The target is a Cullin protein neddylation domain-containing protein from Opisthokonta.

Target sequence: MAESSDVLKAVDEDRKYVIQATIVRIMKARKTMKNQALSKRSFQQISQRFAPKIPDIKKAIETLLEKEYIERVDGSKDTFAYVA

Starting binder: SRAIRRFYKDLYRQLKKYKIYLIKAFKRVARRKRLSRREAREFTRKYRDVRNAAGKLSRMDNVPLTDDEREQQAQAFIDSLEELKRVILEVARR

Modelled complex:
Amino acid sequence: MAESSDVLKAVDEDRKYVIQATIVRIMKARKTMKNQALSKRSFQQISQRFAPKIPDIKKAIETLLEKEYIERVDGSKDTFAYVA
Amino acid sequence: SRAIRRFYKDLYRQLKKYKIYLIKAFKRVARRKRLSRREAREFTRKYRDVRNAAGKLSRMDNVPLTDDEREQQAQAFIDSLEELKRVILEVARR
């Protein structure tokens, strides 16, 4: 039914923005984090709302880096910093 | 910071689009299913919460907010949208 397609689309949009907002909130509180630690903490917090997929979290981190909402720490290829 | 303000502006725009999508989805569900009095009141209450949260964020550029305040308002908008979604899905599922 068209109703089911509309509802599924809404669920998909909600998941992306919840994931991004969660990552930014964690980075704001922690200032710097290693990739694996950020993914793990993001997974833990998002799980309170829905069962996230690790690839979706990884993709959200990449998007936030591309848009320069968070940044890589100079001299470390697996550590991120909040852009204050 | 400039980056974090840009993030919240971006997020607000996308959440507004999502709000419009949820309202359209609910109208389609409500056309096919008769809402109980309780369901209609719950939808009205949750929709009011969404409208209020969206209103606060749309005025964000006109009011100087700290990064903490921006985060809090964005989270309130997300939470209100999640609650509205839950109401829509409960009606759609029954």
């Amino acid at each position: 039914m068209a109703e089911s397609s509309d509802v599924l689309k809404a669920v998909d949009e909600d998941r992306k923005y919840v994931i991004q907002a969660t990552i930014v909130r964690i980075m704001k509180a922690r200032k710097t984090m290693k990739n694996q630690a950020l993914s793990k903490r993001s997974f833990q917090q998002i799980s309170q709302r829905f069962a996230p997929k690790i690839p979706d979290i990884k993709k959200a981190i990449e998007t936030l880096l591309e848009k320069e909402y968070i940044e890589r720490v100079d001299g470390s290829k697996d550590t991120f910093a909040y852009v204050a | 910071s400039r980056a974090i303000r840009r993030f919240y502006k971006d997020l607000y725009r996308q959440l507004k689009k999502y709000k419009i999508y949820l309202i359209k989805a609910f109208k389609r569900v409500a056309r096919r299913k008769r809402l109980s009095r309780r369901e209609a009141r719950e939808f009205t209450r949750k929709y009011r919460d969404v409208r209020n949260a969206a209103g606060k964020l749309s005025r964000m550029d006109n009011v100087p907010l700290t990064d903490d305040e921006r985060e809090q308002q964005a989270q309130a908008f997300i939470d209100s949208l999640e609650e509205l979604k839950r109401v829509i899905l409960e009606v759609a599922r029954r």

None of these binders has been made or tested, so every structure and binding effect here is a prediction.

## Round 1

If we introduce R6H and Q14F into the starting binder, our first incumbent, we see much looser predicted binding. Both positions lie on the binder's first helix. R6 hydrogen-bonds to the backbone of the target's K67 and rests on its Y69, while Q14 hydrogen-bonds to the target's Y17. Histidine has less reach than arginine, and phenylalanine lacks glutamine's amide. Either could matter, but the variant cannot be placed reliably, and we discard it.

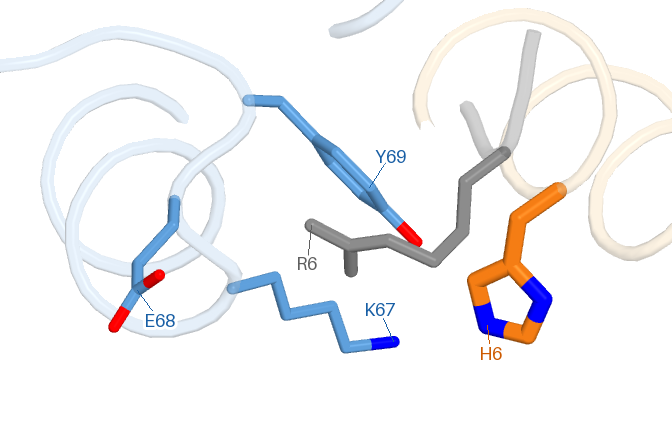
R6H near the target's K67, E68 and Y69, with the variant laid onto the incumbent's pose, the old side chain gray, the new one orange and target residues blue. In every panel, a dashed line is a polar contact in that particular model; only those that persist from model to model count as bonds in the text.

## Round 2

Together, F7W, E71Q and A92R sharply weaken predicted binding. The binder's F7 sits in a largely hydrophobic patch formed by the target's Q20, V24, L64 and Y69, where tryptophan may be too bulky. On the third helix, E71Q removes the charge that pairs with the target's K28, while A92 has no steady partner to lose. No dependable pose emerges to separate these effects.

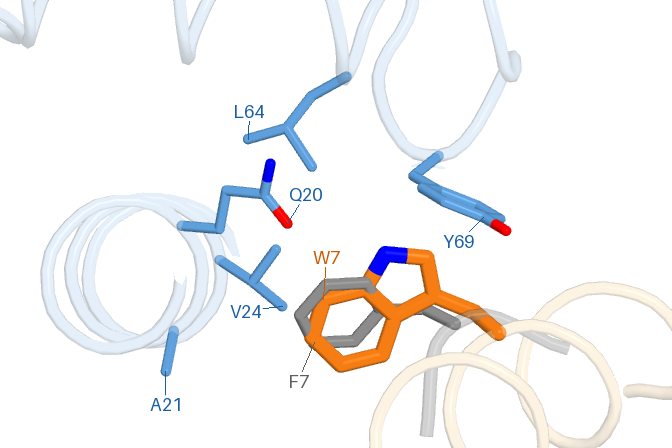
F7W, overlaid on the incumbent's pose, among the target's Q20, V24, L64 and Y69.

## Round 3

The I4V, D10E, K85Q variant is predicted to bind far less tightly than the incumbent. The binder's I4 touches the target's Y82, D10 engages the target's K67 and Y69, and K85 forms a salt bridge with the target's D14. Even glutamate for aspartate could upset such pairing, since it moves the charge outward. The variant's placement is uncertain, however, so no single change can be blamed.

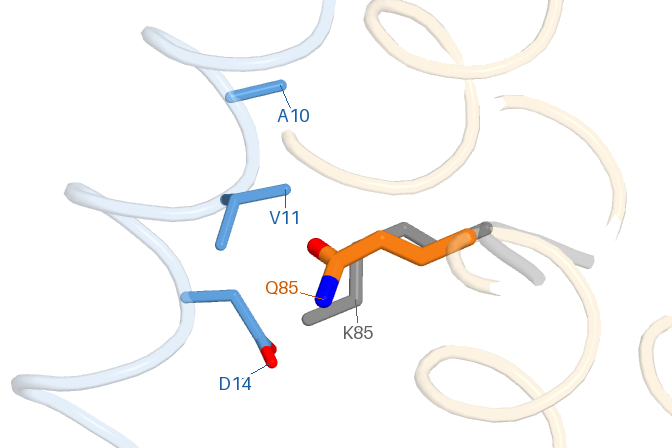
K85Q beside the target's A10, V11 and D14.

## Round 4

With I4G and Q75M installed, the binder proves superior in the prediction. Glycine gives up most of the contact with the target's Y82. Methionine trades a hydrogen bond to the target's R25 for packing against its V18 and R49. Elsewhere, the binder's F7 gains the target's A21 and R6 reaches the backbone of the target's E68, though the binder's Q14 loses its hydrogen bond.

The new packing may outweigh the losses, and a large side chain at position 4 appears dispensable. Both changes are carried forward.

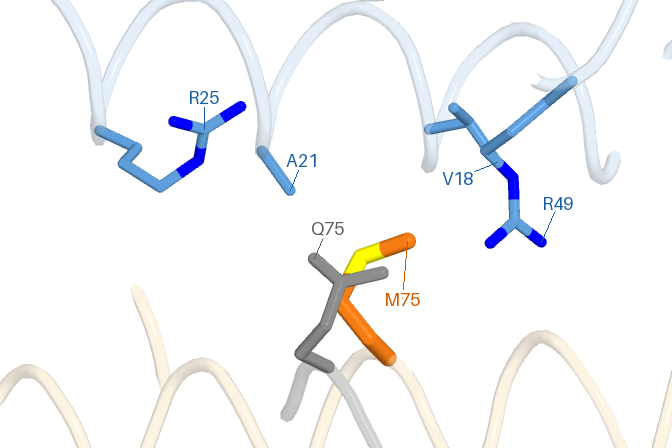
Q75M among the target's V18, A21, R25 and R49.

## Round 5

If we introduce F7R, L15I, R32Y and D67F, modelled binding becomes much looser, with no trustworthy pose. Arginine brings a charge to the hydrophobic patch around the target's V24 and L64, which is likely costly. R32Y also removes the charge that pairs with the target's E3. The other changes alter residues that lean on the target's Y17 (binder L15) and K28 (binder D67).

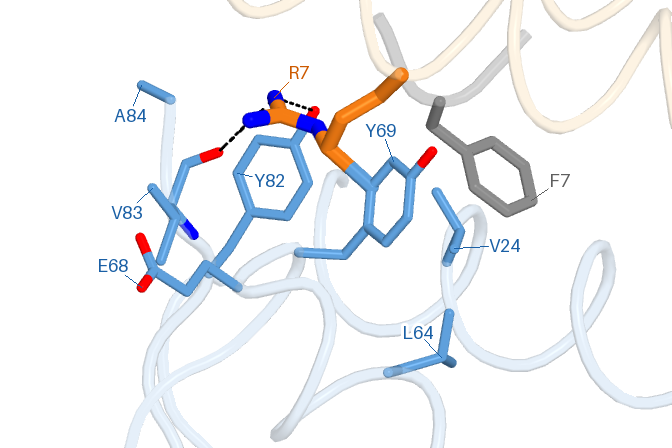
F7R with the target's V24, L64, Y69 and Y82.

## Round 6

Pairing Q14A with A92L weakens predicted binding. Alanine still touches the target's Y17, though with less surface to offer, and leucine makes new contact with the target's S4 and V7. Meanwhile, the binder's D10 loses its salt bridge to the target's K67, and its Y18 slips off the target's Y17. Contacts gained in one place can come with losses at unchanged residues, and we keep the incumbent.

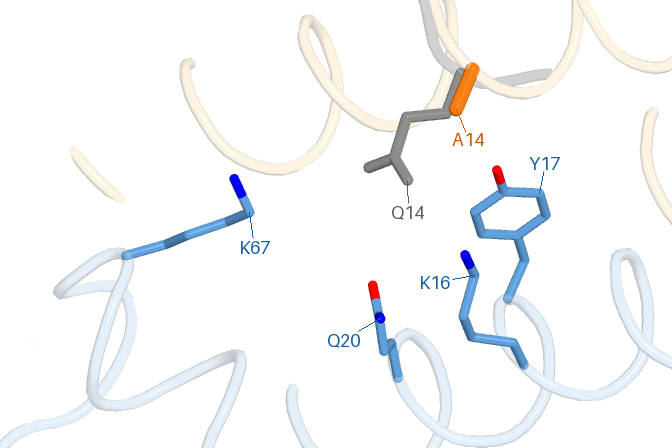
Q14A near the target's K16, Y17, Q20 and K67.

## Round 7

The R6N, D10S, Y21F, K85E variant is expected to bind far less tightly than the incumbent. The shorter N6 and S10 only graze the target's Y69 and give up the bonds to its K67. F21 stays on the target's A10 but loses the hydrogen bond to the backbone of its D6. E85 puts a negative charge beside the target's D14, replacing a salt bridge with probable repulsion. Each could contribute to the drop.

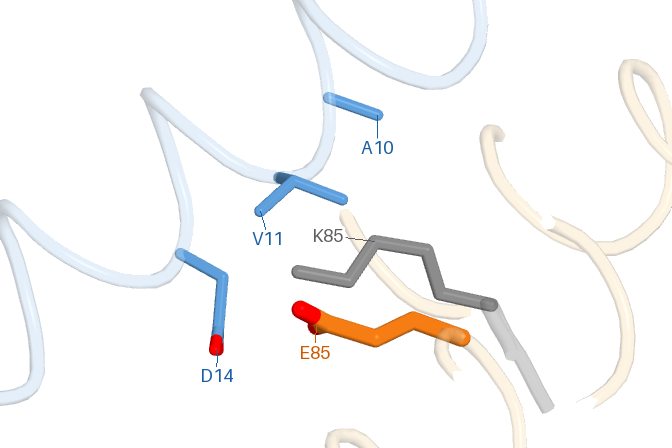
K85E next to the target's A10, V11 and D14.

## Round 8

With F7Y, Q14R, Y18L and L89R installed, the binder is predicted to be greatly inferior. Tyrosine adds a hydroxyl that may find no partner in the patch around the target's V24, and R89 puts a charge where leucine meets the target's V7. The changes at 14 and 18 both alter packing on the target's Y17. The model settles on no clear arrangement, so the cause remains open.

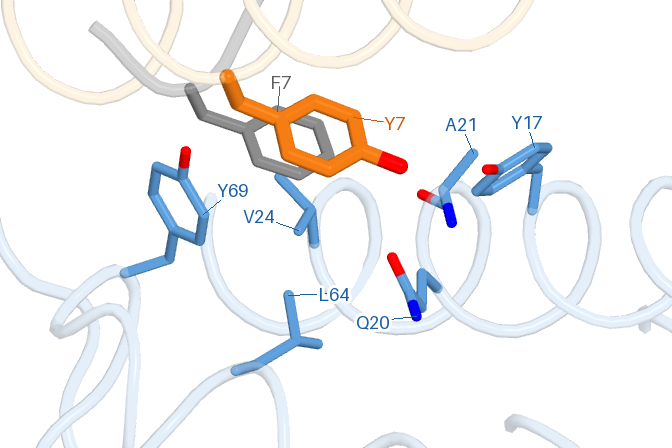
F7Y surrounded by the target's Y17, A21, V24, L64 and Y69.

## Round 9

If we introduce F7N, L11Y, L15W and K85D, we see far looser computed binding and no reliable pose. Asparagine is small and polar, a poor substitute for a ring against the target's V24 and L64. The binder's L11 and L15 both lie against the target's Y17, where larger aromatics could crowd one another. Aspartate at 85 would face the like-charged D14 of the target.

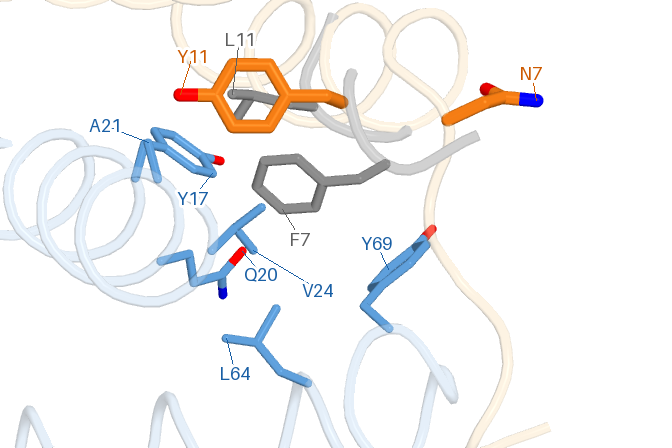
F7N and L11Y, superposed on the incumbent's pose, near the target's Y17, V24, L64 and Y69.

## Round 10

The changes A3F, R32V and L89V weaken predicted binding. F3 touches the target's V83 and A84, just as alanine does, so the ring finds no new partner. V32 abandons the salt bridge with the target's E3, and V89 contacts the target's L8 instead of V7. The binder's Y18 also loses its hydrogen bonds. The missing charge pair is a plausible cost, although it is not tested alone.

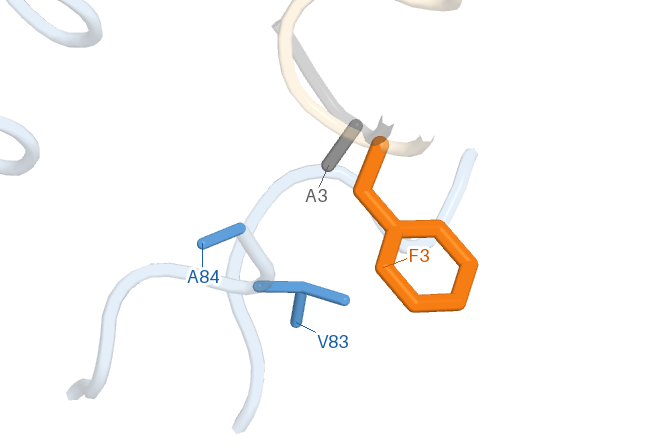
A3F against the target's V83 and A84.

## Round 11

The R6I, Q14I, D67E variant is modelled as binding much less tightly than the incumbent. Isoleucine's side chain cannot reproduce the hydrogen bonds from the binder's R6 to the backbone of the target's K67 and E68. Q14I places a branched side chain by the target's Y17, and D67E lengthens an acid beside the target's K28. As in rounds 1 and 7, replacing R6 accompanies a large drop, but here the pose is too uncertain to show why.

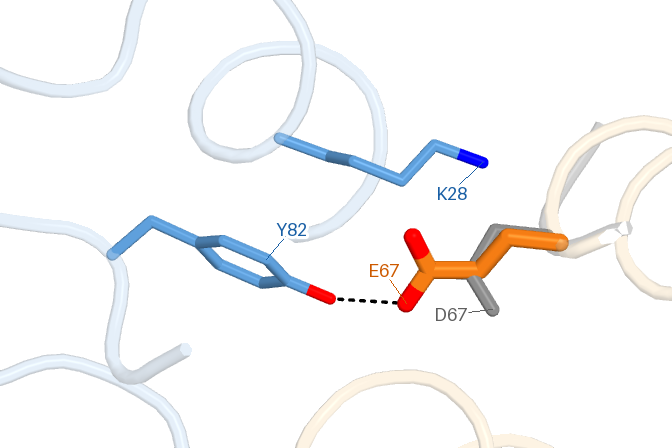
D67E near the target's K28 and Y82.

## Round 12

With Y8N, Y18F, E71L and R93F installed, the binder proves far inferior in the prediction. F18 keeps the packing along the target's A10, E13, D14 and Y17, without the hydrogen bonds. L71 packs on the target's A21 and R25 but forfeits a salt bridge to R25. F93 gains the target's S4 and L8, while N8 loses only a faint touch on the target's V24.

Losing the acid at 71 may matter, and Y8N might disturb the binder's own fold. The contacts alone do not account for so large a drop.

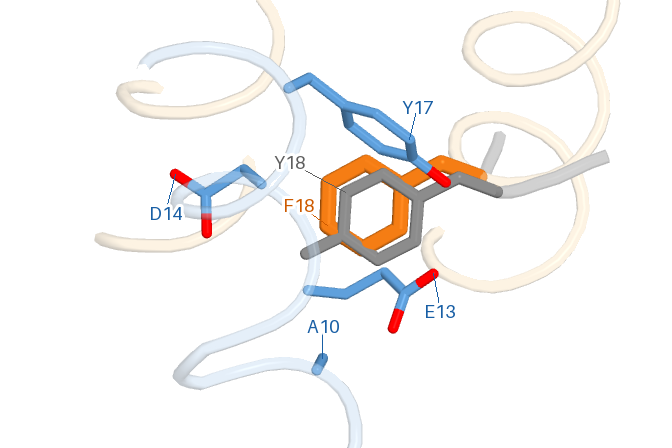
Y18F along the target's A10, E13, D14 and Y17.

## Round 13

If we introduce F7V, D10I, R32L and K85E, predicted binding becomes much looser, and the binder finds no convincing position. Valine is hydrophobic but probably too small to span the patch that F7 covers. The remaining changes remove or reverse the charges that pair with the target's K67, E3 and D14, respectively.

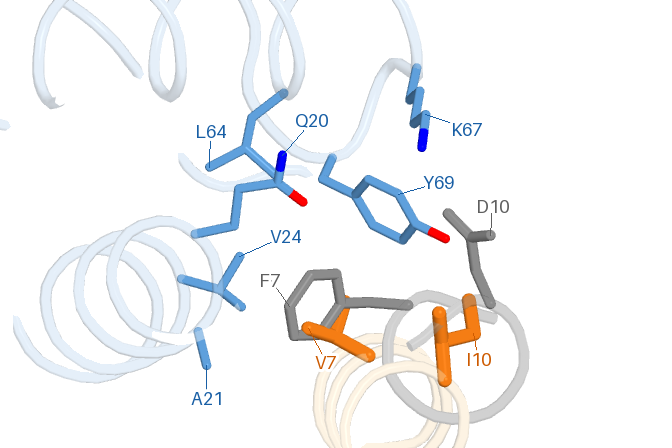
F7V and D10I facing the target's V24, L64, K67 and Y69.

## Round 14

Combining Y18V, M75E and K85Q strengthens predicted binding. E75 forms salt bridges with the target's R25 and R49, which suggests that an acid suits this basic site. Q85 keeps the packing on the target's V11 and hydrogen-bonds to its D14. Valine at 18 still lies against the target's E13, D14 and Y17, while the binder's L22 picks up the target's A10.

This variant becomes the incumbent. Evidently the design can do without tyrosine's hydrogen bonds at 18 or a positive charge at 85, and K85Q need not be the cause of the drop in round 3.

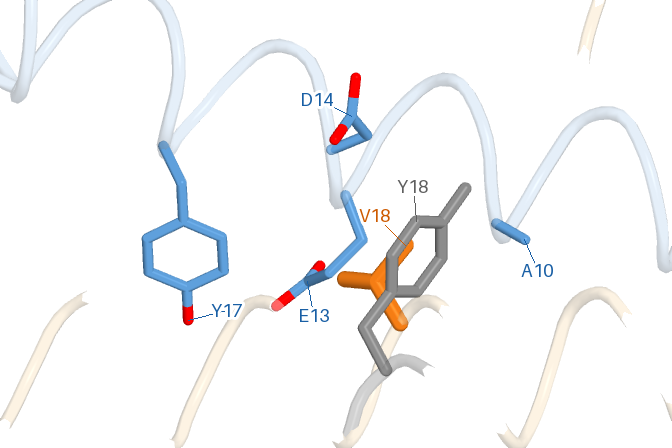
Y18V beside the target's A10, E13, D14 and Y17.

## Round 15

The A3V, L11T, E75A variant is predicted to bind far less tightly than the incumbent. V3 extends its packing from the target's V83 to Y69 and A84, and T11 still touches the target's Y17. Alanine at 75, however, reaches neither of the target's arginines, and the binder's E71 loses its salt bridge to the target's K28. The lost charge pairing is the likeliest explanation, though L11T may share the cost.

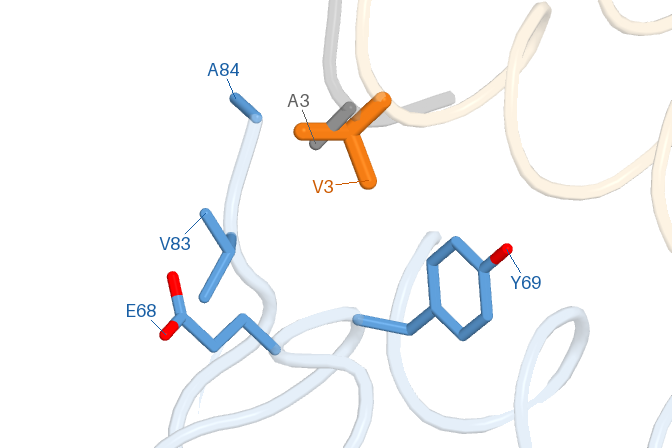
A3V near the target's E68, Y69, V83 and A84.

## Round 16

With K16D, I20D, E90R and A92L installed, the binder is expected to be superior, and it becomes the incumbent. Only L92 contacts the target steadily, packing on its S4 and V7 as the binder's I88 and L89 withdraw from V7. Elsewhere, the binder's L15 regains the target's Y17, and I78 meets the target's V18.

The other changes might act through the binder's fold or overall charge. A92L also appears in round 6, where predicted binding falls, so we cannot credit it alone.

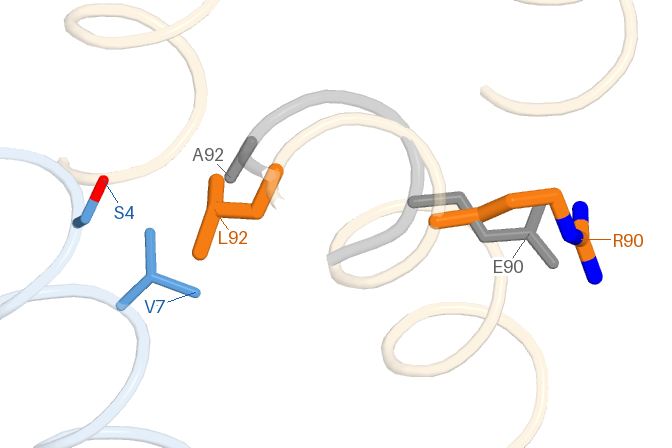
A92L and E90R, shown with the target's S4 and V7.

## Round 17

If we introduce F7D, Q14Y, E75D and L89D, we see much looser predicted binding, with no well-defined pose. Aspartate at 7 would bury a charge against the target's V24 and L64. Tyrosine replaces the amide that hydrogen-bonds to the target's Y17, D75 may be too short to bridge the target's R25 and R49, and D89 sits near the target's nonpolar V7 and L8. We keep the incumbent.

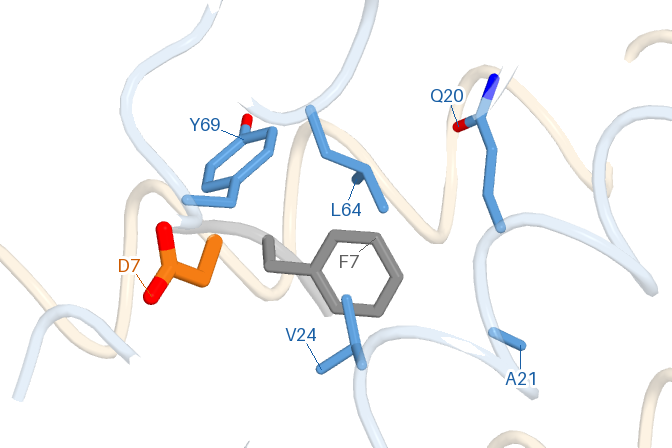
F7D, laid onto the incumbent's pose, among the target's A21, V24, L64 and Y69.

## What this target wants

The best design comes from round 16 and carries I4G, K16D, Y18V, I20D, Q75E, K85Q, E90R and A92L. It is predicted to bind far better than the starting binder, with a confidently modelled interface.

Final binder: SRAGRRFYKDLYRQLDKVKDYLIKAFKRVARRKRLSRREAREFTRKYRDVRNAAGKLSRMDNVPLTDDEREQQAEAFIDSLEELQRVILRVLRR

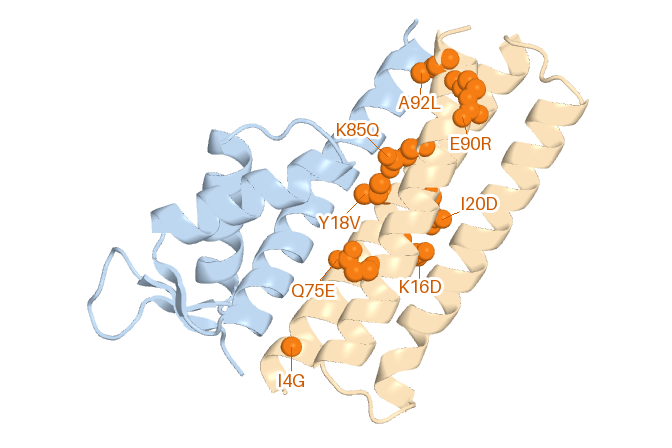
The whole final complex, with the target pale blue, the binder pale orange and side chains that differ from the start as orange spheres.

On the binder's first helix, the predictions favor phenylalanine at 7, against the target's A21, V24, L64 and Y69. Every variant replacing it loses a reliable pose, though always alongside other changes. They also favor keeping R6 and D10 for the target's K67 and Y69, and L11, Q14 and L15 around the target's Y17. Valine suffices at 18, and arginines at 28 and 32 pair with the target's D6 and E3.

On the third helix, the predictions favor acids at 68, 71, 75, 79 and 82, facing the target's R25, K28 and R49. Glutamine at 85 suits the target's D14, and leucine fits at 92 beside the target's V7. They argue against charge or a change of size at 7, an acid at 85, and giving up salt bridges in exchange for extra hydrophobic contact.